# Mutations in a minibinder against a Flavobacterium DUF4406 protein

The target is a DUF4406 domain-containing protein from Flavobacterium.

Target sequence: MNKTIYIAGKVTGLPAEPTALKFKEAQDELEAKGFDVINPIELINNPKEDWDVAMNKCLEALEYCDAIFMLPCYTDSKGAMIEHRTATKLGIQIYYELETII

Starting binder sequence: RLFVVLPDEGLSEKSEERLINALKKLKERGITFEEIVNAIKEEEEPLSENLYYFESEDVIIFMEAKDKESFIETLRKVYNKLQ

Co-folded model of the target and the binder:
């Protein structure tokens, strides 16, 4: 069973295509290292979904992950801050740099 | 463990159900609403701008809110619906 890593970062208020690329690039690197990945942009594949509903779905997925990887500037994102606090409470390993994830 | 994320205005039906379940669990643990309010007031800073939270052993409640009072009143409204 592969470890599963959740990717967290800022999405709201950013251009959709460059943001999705950042998450996809991180996902590709993690998958190349042998991890399964939860990418919230792919998980919430409904642009009209309410923010609170989307966030609750993401937290449900995070609860089952082995670790969370924080993209840069996550402190500017309410969603990423929620995920960070939740990971801390649940004892989920938090990573800030892809190079440190083995 | 229970986590709830609440929007600034207008709870969705699903979010209200999650909040009801979280508040019931806190009540079952013997945590009073006054204790919840006091904990929120004692927190000096929000988690992020306009992002408040309440945390216990089993429950985390997050809310996008303009201030602590808005967060507290949202919780009070739902708490008053409990038996």
């Amino acid at each position: 069973m592969n470890k599963t890593i959740y990717i967290a970062g800022k999405v709201t208020g950013l251009p959709a295509e460059p943001t999705a690329l950042k998450f996809k690039e991180a996902q590709d690197e993690l998958e190349a290292k042998g991890f399964d990945v939860i990418n919230p942009i792919e998980l919430i594949n409904n642009p009209k979904e309410d923010w609170d509903v989307a966030m609750n779905k993401c937290l449900e997925a995070l609860e089952y992950c082995d670790a969370i990887f924080m993209l840069p500037c996550y402190t500017d994102s309410k969603g990423a801050m929620i995920e960070h606090r939740t990971a801390t409470k649940l004892g989920i390993q938090i990573y800030y740099e892809l190079e440190t994830i083995i | 463990r229970l986590f709830v994320v609440l929007p600034d205005e207008g709870l969705s039906e699903k979010s209200e159900e999650r909040l009801i379940n979280a508040l019931k669990k806190l009540k079952e643990r013997g945590i009073t609403f006054e204790e919840i309010v006091n904990a929120i007031k004692e927190e000096e800073e929000p988690l992020s701008e306009n992002l408040y939270y309440f945390e216990s052993e089993d429950v985390i409640i997050f809310m996008e809110a303009k201030d602590k009072e808005s967060f507290i009143e949202t919780l009070r409204k739902v708490y008053n619906k409990l038996q």

All structures and mutation effects described here are computed predictions, not experimental measurements.

## Round 1: R18N

Binder R18, in the first helix, rests against target N56 and forms a salt bridge with target E60. Replacing it with asparagine is predicted to leave binding about the same, and the starting design remains the template. The shorter side chain loses the salt bridge and only grazes target N56, which suggests that this charge pair is dispensable.

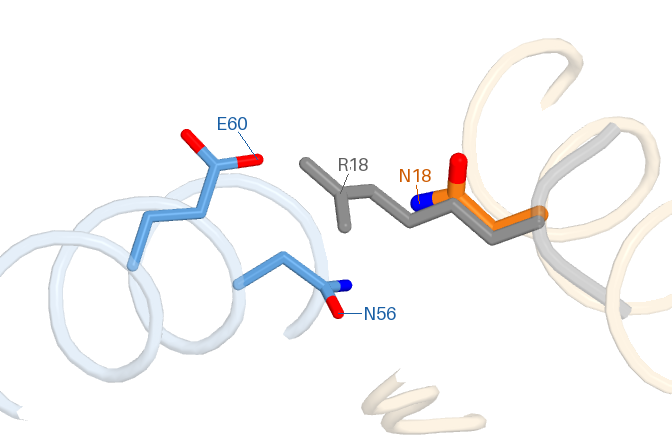
R18N near target N56 and E60, with the old side chain in gray, the new one in orange and target residues in blue. Throughout, dashed lines are the polar contacts of just the one model drawn; some don't hold up in repeat predictions, and the text doesn't count them.

## Round 2: L51V+E64K

Binder L51, in the second strand, lies against target K78 and I82, while E64, in the third strand, makes a salt bridge with that same lysine. Together the mutations are predicted to improve binding, and this design becomes the template.

V51 keeps both of the leucine's partners, and K64 gives up the salt bridge but lies along target W51 and K78. A nearby binder loop also engages more closely: L47 reaches target I82, S48 meets target M81, and E49 forms a backbone hydrogen bond with target K78. The smaller valine may let this loop settle in, although neither mutation is tested alone.

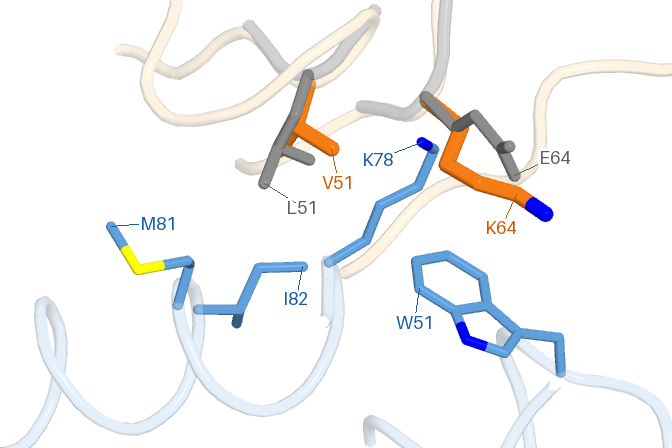
L51V+E64K with target W51, K78, M81 and I82.

## Round 3: L47M+E55D

Binder L47 sits in that loop against target M81, I82 and R85, and E55, in the second strand, pairs with the charge of target R85. The double mutation is predicted to weaken binding greatly, so the template stays.

M47 loses contact with target M81. D55 forms salt bridges with both target R85 and K89, and binder Y53 gains a hydrogen bond to target R85. The added polar contacts may be a poor exchange for the fit of a branched leucine, but the aspartate could also contribute to the loss.

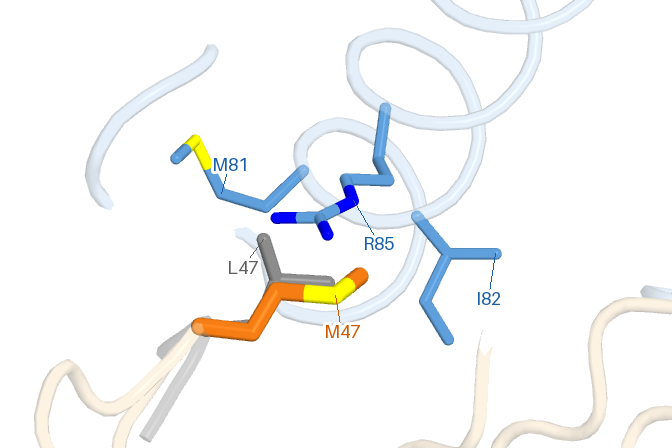
L47M with target M81, I82 and R85.

## Round 4: P7K

Binder P7, in the loop after the first strand, touches target D52. With lysine here, predicted binding is essentially unchanged, and the mutation is not kept. K7 preserves the contact and adds a salt bridge to target D50. That pairing probably gains little once the flexible lysine has been restrained and the charges have shed some water.

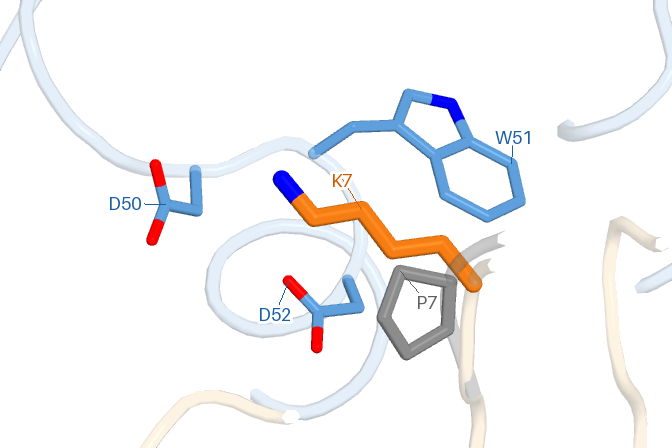
P7K beside target D50, W51 and D52.

## Round 5: V51M

The template's V51, in the second strand, contacts target K78 and I82. Methionine is predicted to destabilize the complex severely, and valine stays.

M51 keeps both contacts and extends to target W51, but binder S48 parts from target M81 and binder K64 from target K78. The longer side chain seems to crowd its neighbors off the target, suggesting that this site has room only for a compact residue.

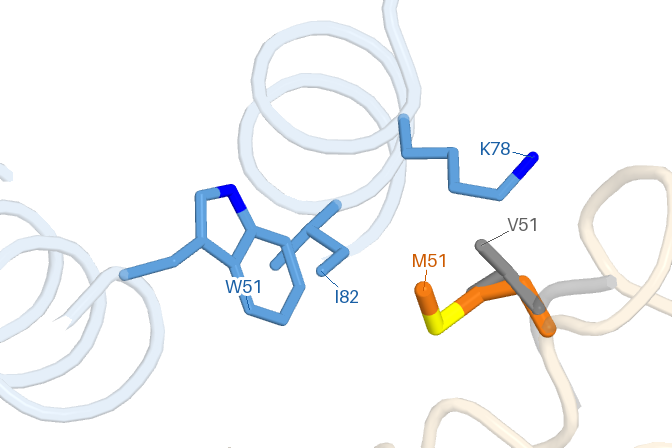
V51M among target W51, K78 and I82.

## Round 6: R18V

In the current template, R18 on the first helix touches and hydrogen bonds to target N56, and still pairs with target E60. Valine is predicted to impair binding and is not adopted.

V18 makes no consistent contact with the target. The missing salt bridge is unlikely to be the whole reason, since asparagine loses it in round 1 without a clear cost. This position may prefer a polar side chain that can stay near target N56.

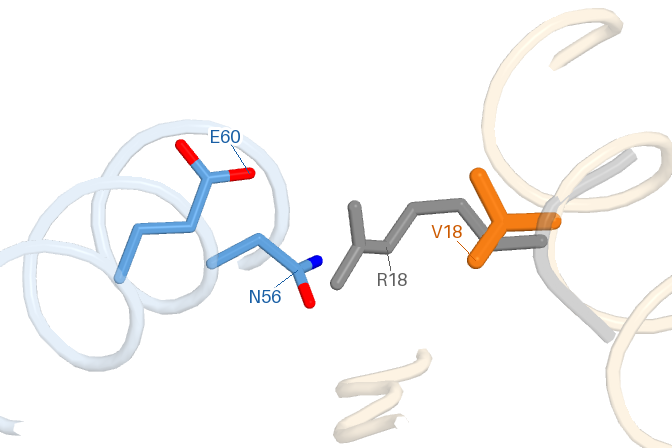
R18V with target N56 and E60.

## Round 7: V4E+N50D

Binder V4, in the first strand, only brushes target N56, and binder N50, in a loop, is just as loosely associated with target K78. Making both acidic is predicted to weaken binding, which leaves the template as it is.

D50 gains a salt bridge to target K78, while E4 remains peripheral. Elsewhere, binder V5 loses target I82, and binder R18 loses its packing against target N56 and its salt bridge to target E60. A new charge on the first strand may disturb how the binder sits, though the two mutations cannot be separated.

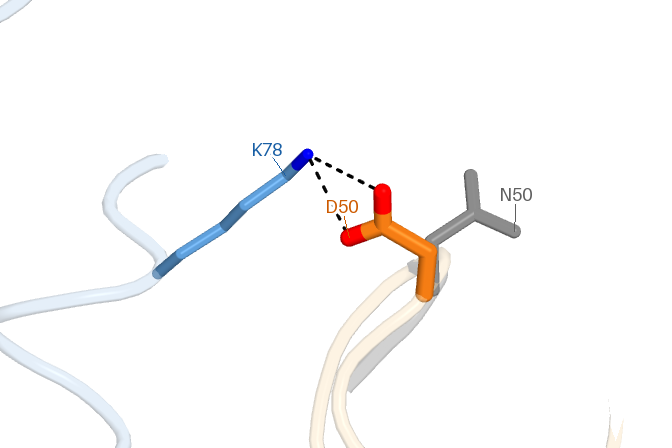
N50D next to target K78.

## Round 8: K64W

Binder K64, in the third strand, runs alongside target W51 and K78. Tryptophan is predicted to impair binding sharply, so lysine is retained. W64 touches the same two residues, and the only contact lost is between binder V5 and target I82. The rigid ring may be too bulky here, but the contacts do not fully explain so large an effect.

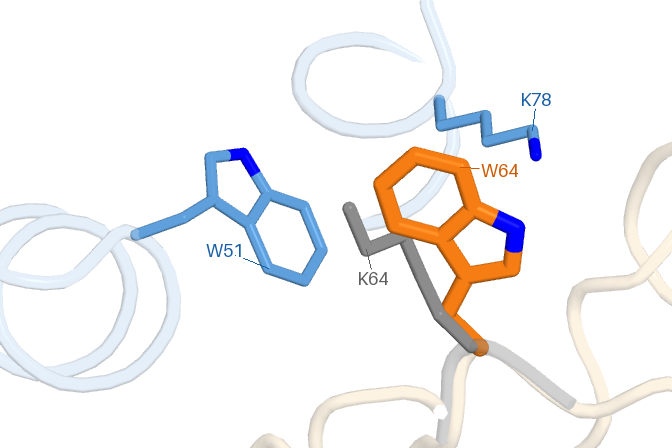
K64W with target W51 and K78.

## Round 9: S56L+E57G

Binder S56, at the end of the second strand, makes a backbone hydrogen bond with target K89, which the adjoining loop residue E57 scarcely reaches. The pair is predicted to have little effect on binding, and the template is unchanged.

L56 has no lasting target contact, and binder V5 loses its packing against target N56. However, G57 now supplies a backbone hydrogen bond to target K89, so one bond plausibly stands in for the other.

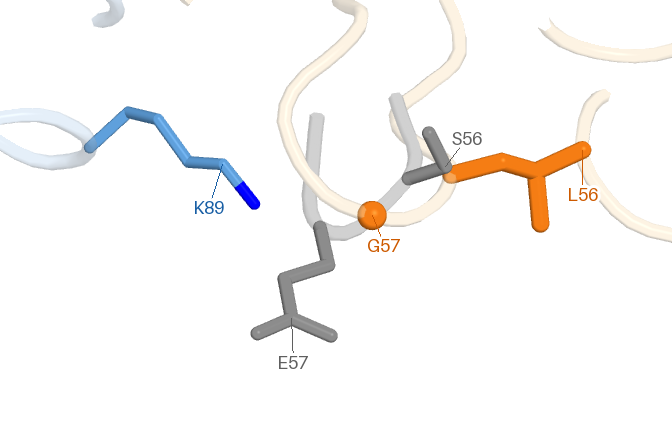
S56L+E57G near target K89.

## Round 10: V5F

Binder V5, in the first strand, nestles among target W51, M55, N56 and I82, with a backbone hydrogen bond to N56. Phenylalanine is predicted to destabilize the complex greatly and is not carried forward.

F5 touches target W51, D52, M55 and I82, but both interactions with target N56 disappear. Although the surroundings are largely hydrophobic, the ring is probably too large and displaces the strand.

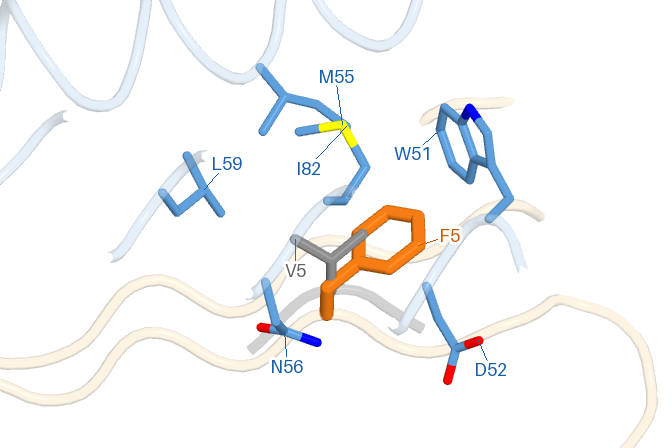
V5F among target W51, D52, M55, N56, L59 and I82.

## Round 11: R1E+P7H

At the binder's N terminus, R1 makes only glancing contact with target E63, K89 and L90, while loop residue P7 rests on target D52. These mutations are predicted to weaken binding, and neither is kept.

E1 touches target L90 and forms a backbone hydrogen bond with target E63, and H7 contacts target W51 and D52. Binder S56 loses its bond to target K89. Placing an acid near target E63 may be unfavorable, but a cost from the histidine cannot be excluded.

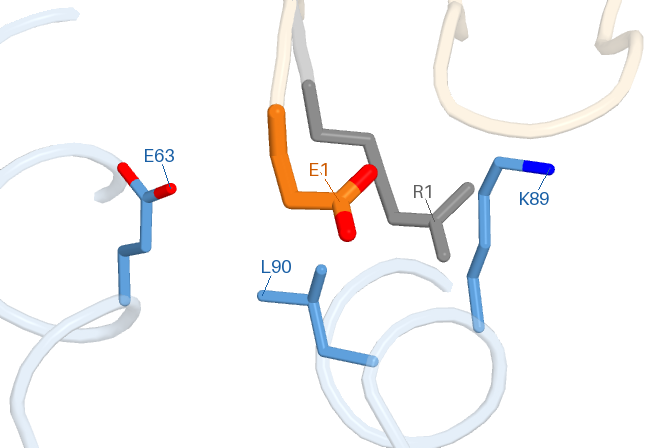
R1E with target E63, K89 and L90.

## Round 12: F62I

Binder F62, in the third strand, presses against target I82 and R85. Isoleucine is predicted to impair binding severely, so the template keeps its phenylalanine.

I62 only skims target L59, I82 and T86. Binder V5 also loses target I82, and binder L47 and S48 both lose target M81. New hydrogen bonds to target E63 and K89 do not compensate. The aromatic ring likely fills a central space and supports the packing around it.

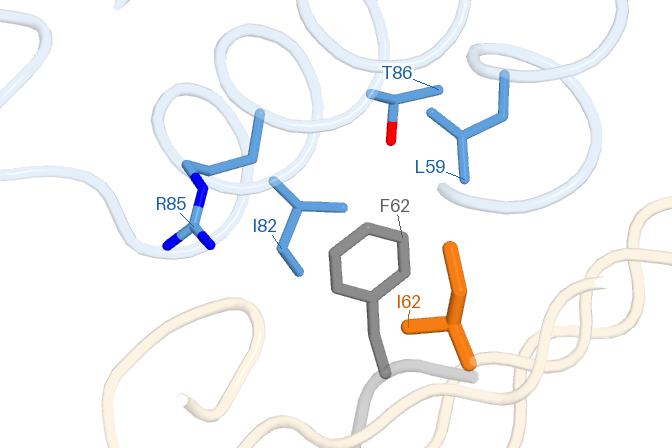
F62I facing target L59, I82, R85 and T86.

## Round 13: S48M+F62Q

Binder loop residue S48 touches target M81, and F62 again starts against target I82 and R85. This combination is predicted to weaken binding by a wide margin, and the template stands.

M48 contacts target M81 and I82, and Q62 hydrogen bonds to target T86. The binder shifts on the target, gaining polar contacts with target E63 and K89 while its L47 loses target M81 and I82. Given round 12, removal of the ring is a likely cause, although the methionine's share is unknown.

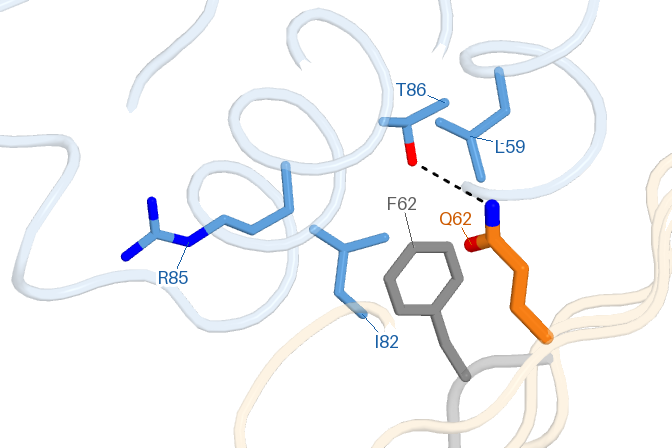
F62Q with target L59, I82, R85 and T86.

## Round 14: I60F

Binder I60, in the third strand, has no persistent target contact in the template. Phenylalanine is predicted to strengthen binding, and the mutant becomes the template.

F60 reaches target K89 and L90. Binder R1 now engages target E63, and binder V5 trades target I82 for D52, while the bond from binder S56 to target K89 is lost. The ring probably spans a gap that isoleucine leaves open, covering the target's leucine and the nonpolar stem of its lysine.

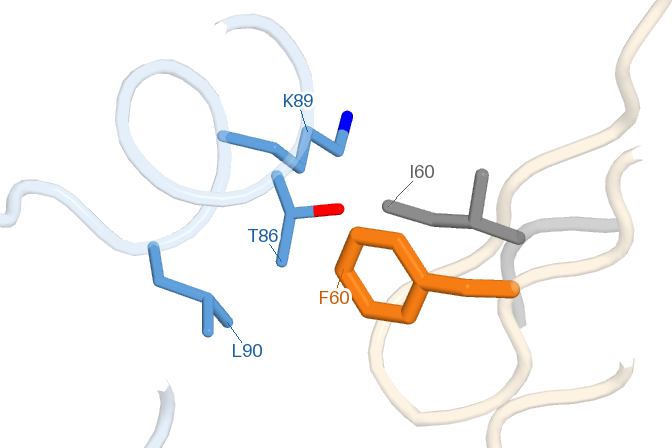
I60F beside target T86, K89 and L90.

## Round 15: L6R

Binder L6, in the first strand, has only marginal contact with target W51 and D52. Arginine is predicted to destabilize the complex markedly, and leucine is retained.

R6 is equally marginal, but its neighbor V5 loses contact with target D52 and the backbone hydrogen bond to target N56. The effect appears indirect: leucine may hold the strand in position within the binder's own fold, a role poorly suited to a charged side chain.

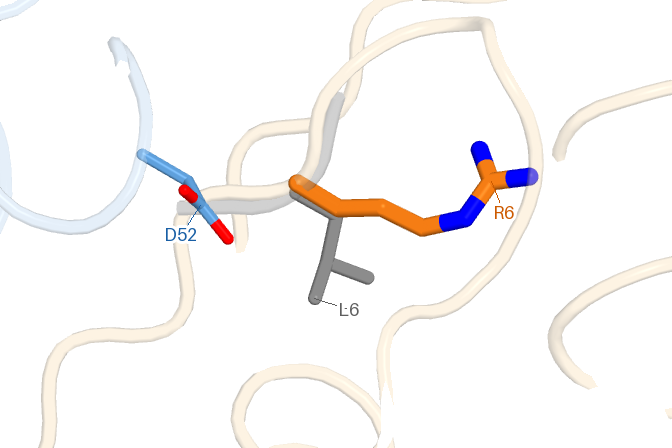
L6R near target D52.

## Round 16: S15E+E55H

Binder S15, in the first helix, hydrogen bonds to target D52, and E55, in the second strand, lies against target R85 in a salt bridge. The two mutations are predicted to stabilize the complex, and both enter the template.

H55 rests on target K89, binder Y53 hydrogen bonds to target R85, and binder F60 gains target T86. On the other hand, E15 brings a like charge close to target D52, binder V5 and R18 each lose an interaction with target N56, and binder F62 loses target R85. The rearrangement around H55 may outweigh these costs, but the contacts give no clear explanation and neither mutation is isolated.

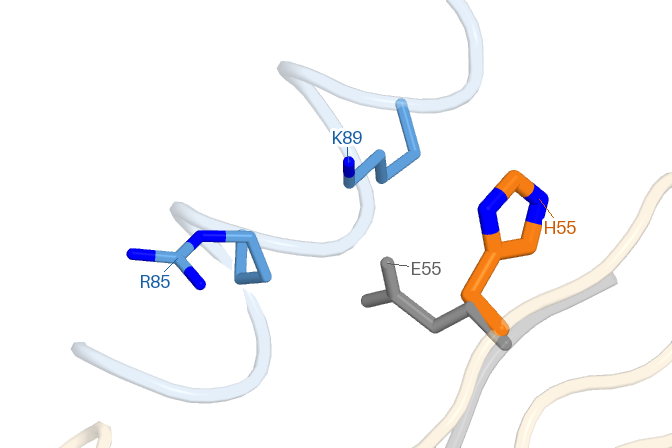
E55H with target R85 and K89.

## Final design: S15E+L51V+E55H+I60F+E64K

The best design is the template from round 16, which also carries the mutations of rounds 2 and 14. Together they are predicted to improve binding greatly over the start, and the interface is modelled with confidence.

Final binder sequence: RLFVVLPDEGLSEKEEERLINALKKLKERGITFEEIVNAIKEEEEPLSENVYYFHSEDVFIFMKAKDKESFIETLRKVYNKLQ

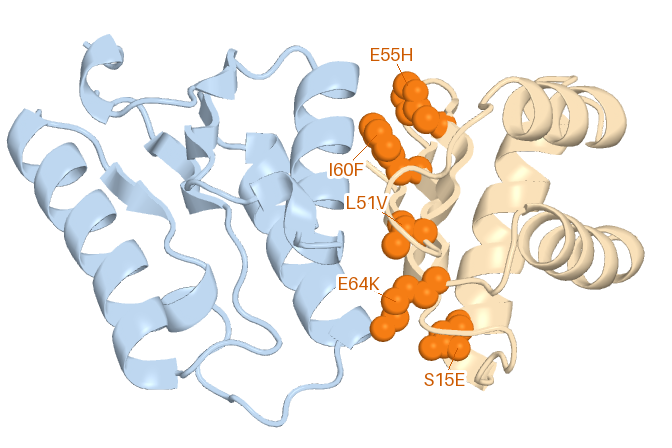
The final complex, with the target in pale blue, the binder in pale orange and side chains that differ from the start as orange spheres.

## What the predictions favor

The predictions favor closely fitted hydrophobic side chains against the target's helices. Phenylalanine suits binder position 62, against target L59 and I82, and position 60, against target T86, K89 and L90. Compact valines suit position 5, by target W51, M55 and N56, and position 51, by target K78 and I82. Binder L47 covers target M81, I82 and R85 and appears worth keeping, as does L6 despite its minimal contact. Binder F3 and Y53 also line the interface, but neither is varied.

Around this core, the favored designs have a polar residue at binder position 18, along with E15, H55 and K64, though those three arrive only in paired mutations. Salt bridges are a poor guide here: adding one never brings a predicted gain, and two of the favorable rounds give one up.

The changes to avoid are oversized side chains at binder positions 5, 51 and 64, loss of the ring at 62, valine at 18, and a charge at 6 or possibly 4. Extra bulk is predicted to help where it reaches uncovered target surface, as at position 60, and to hurt where the existing side chain already fits.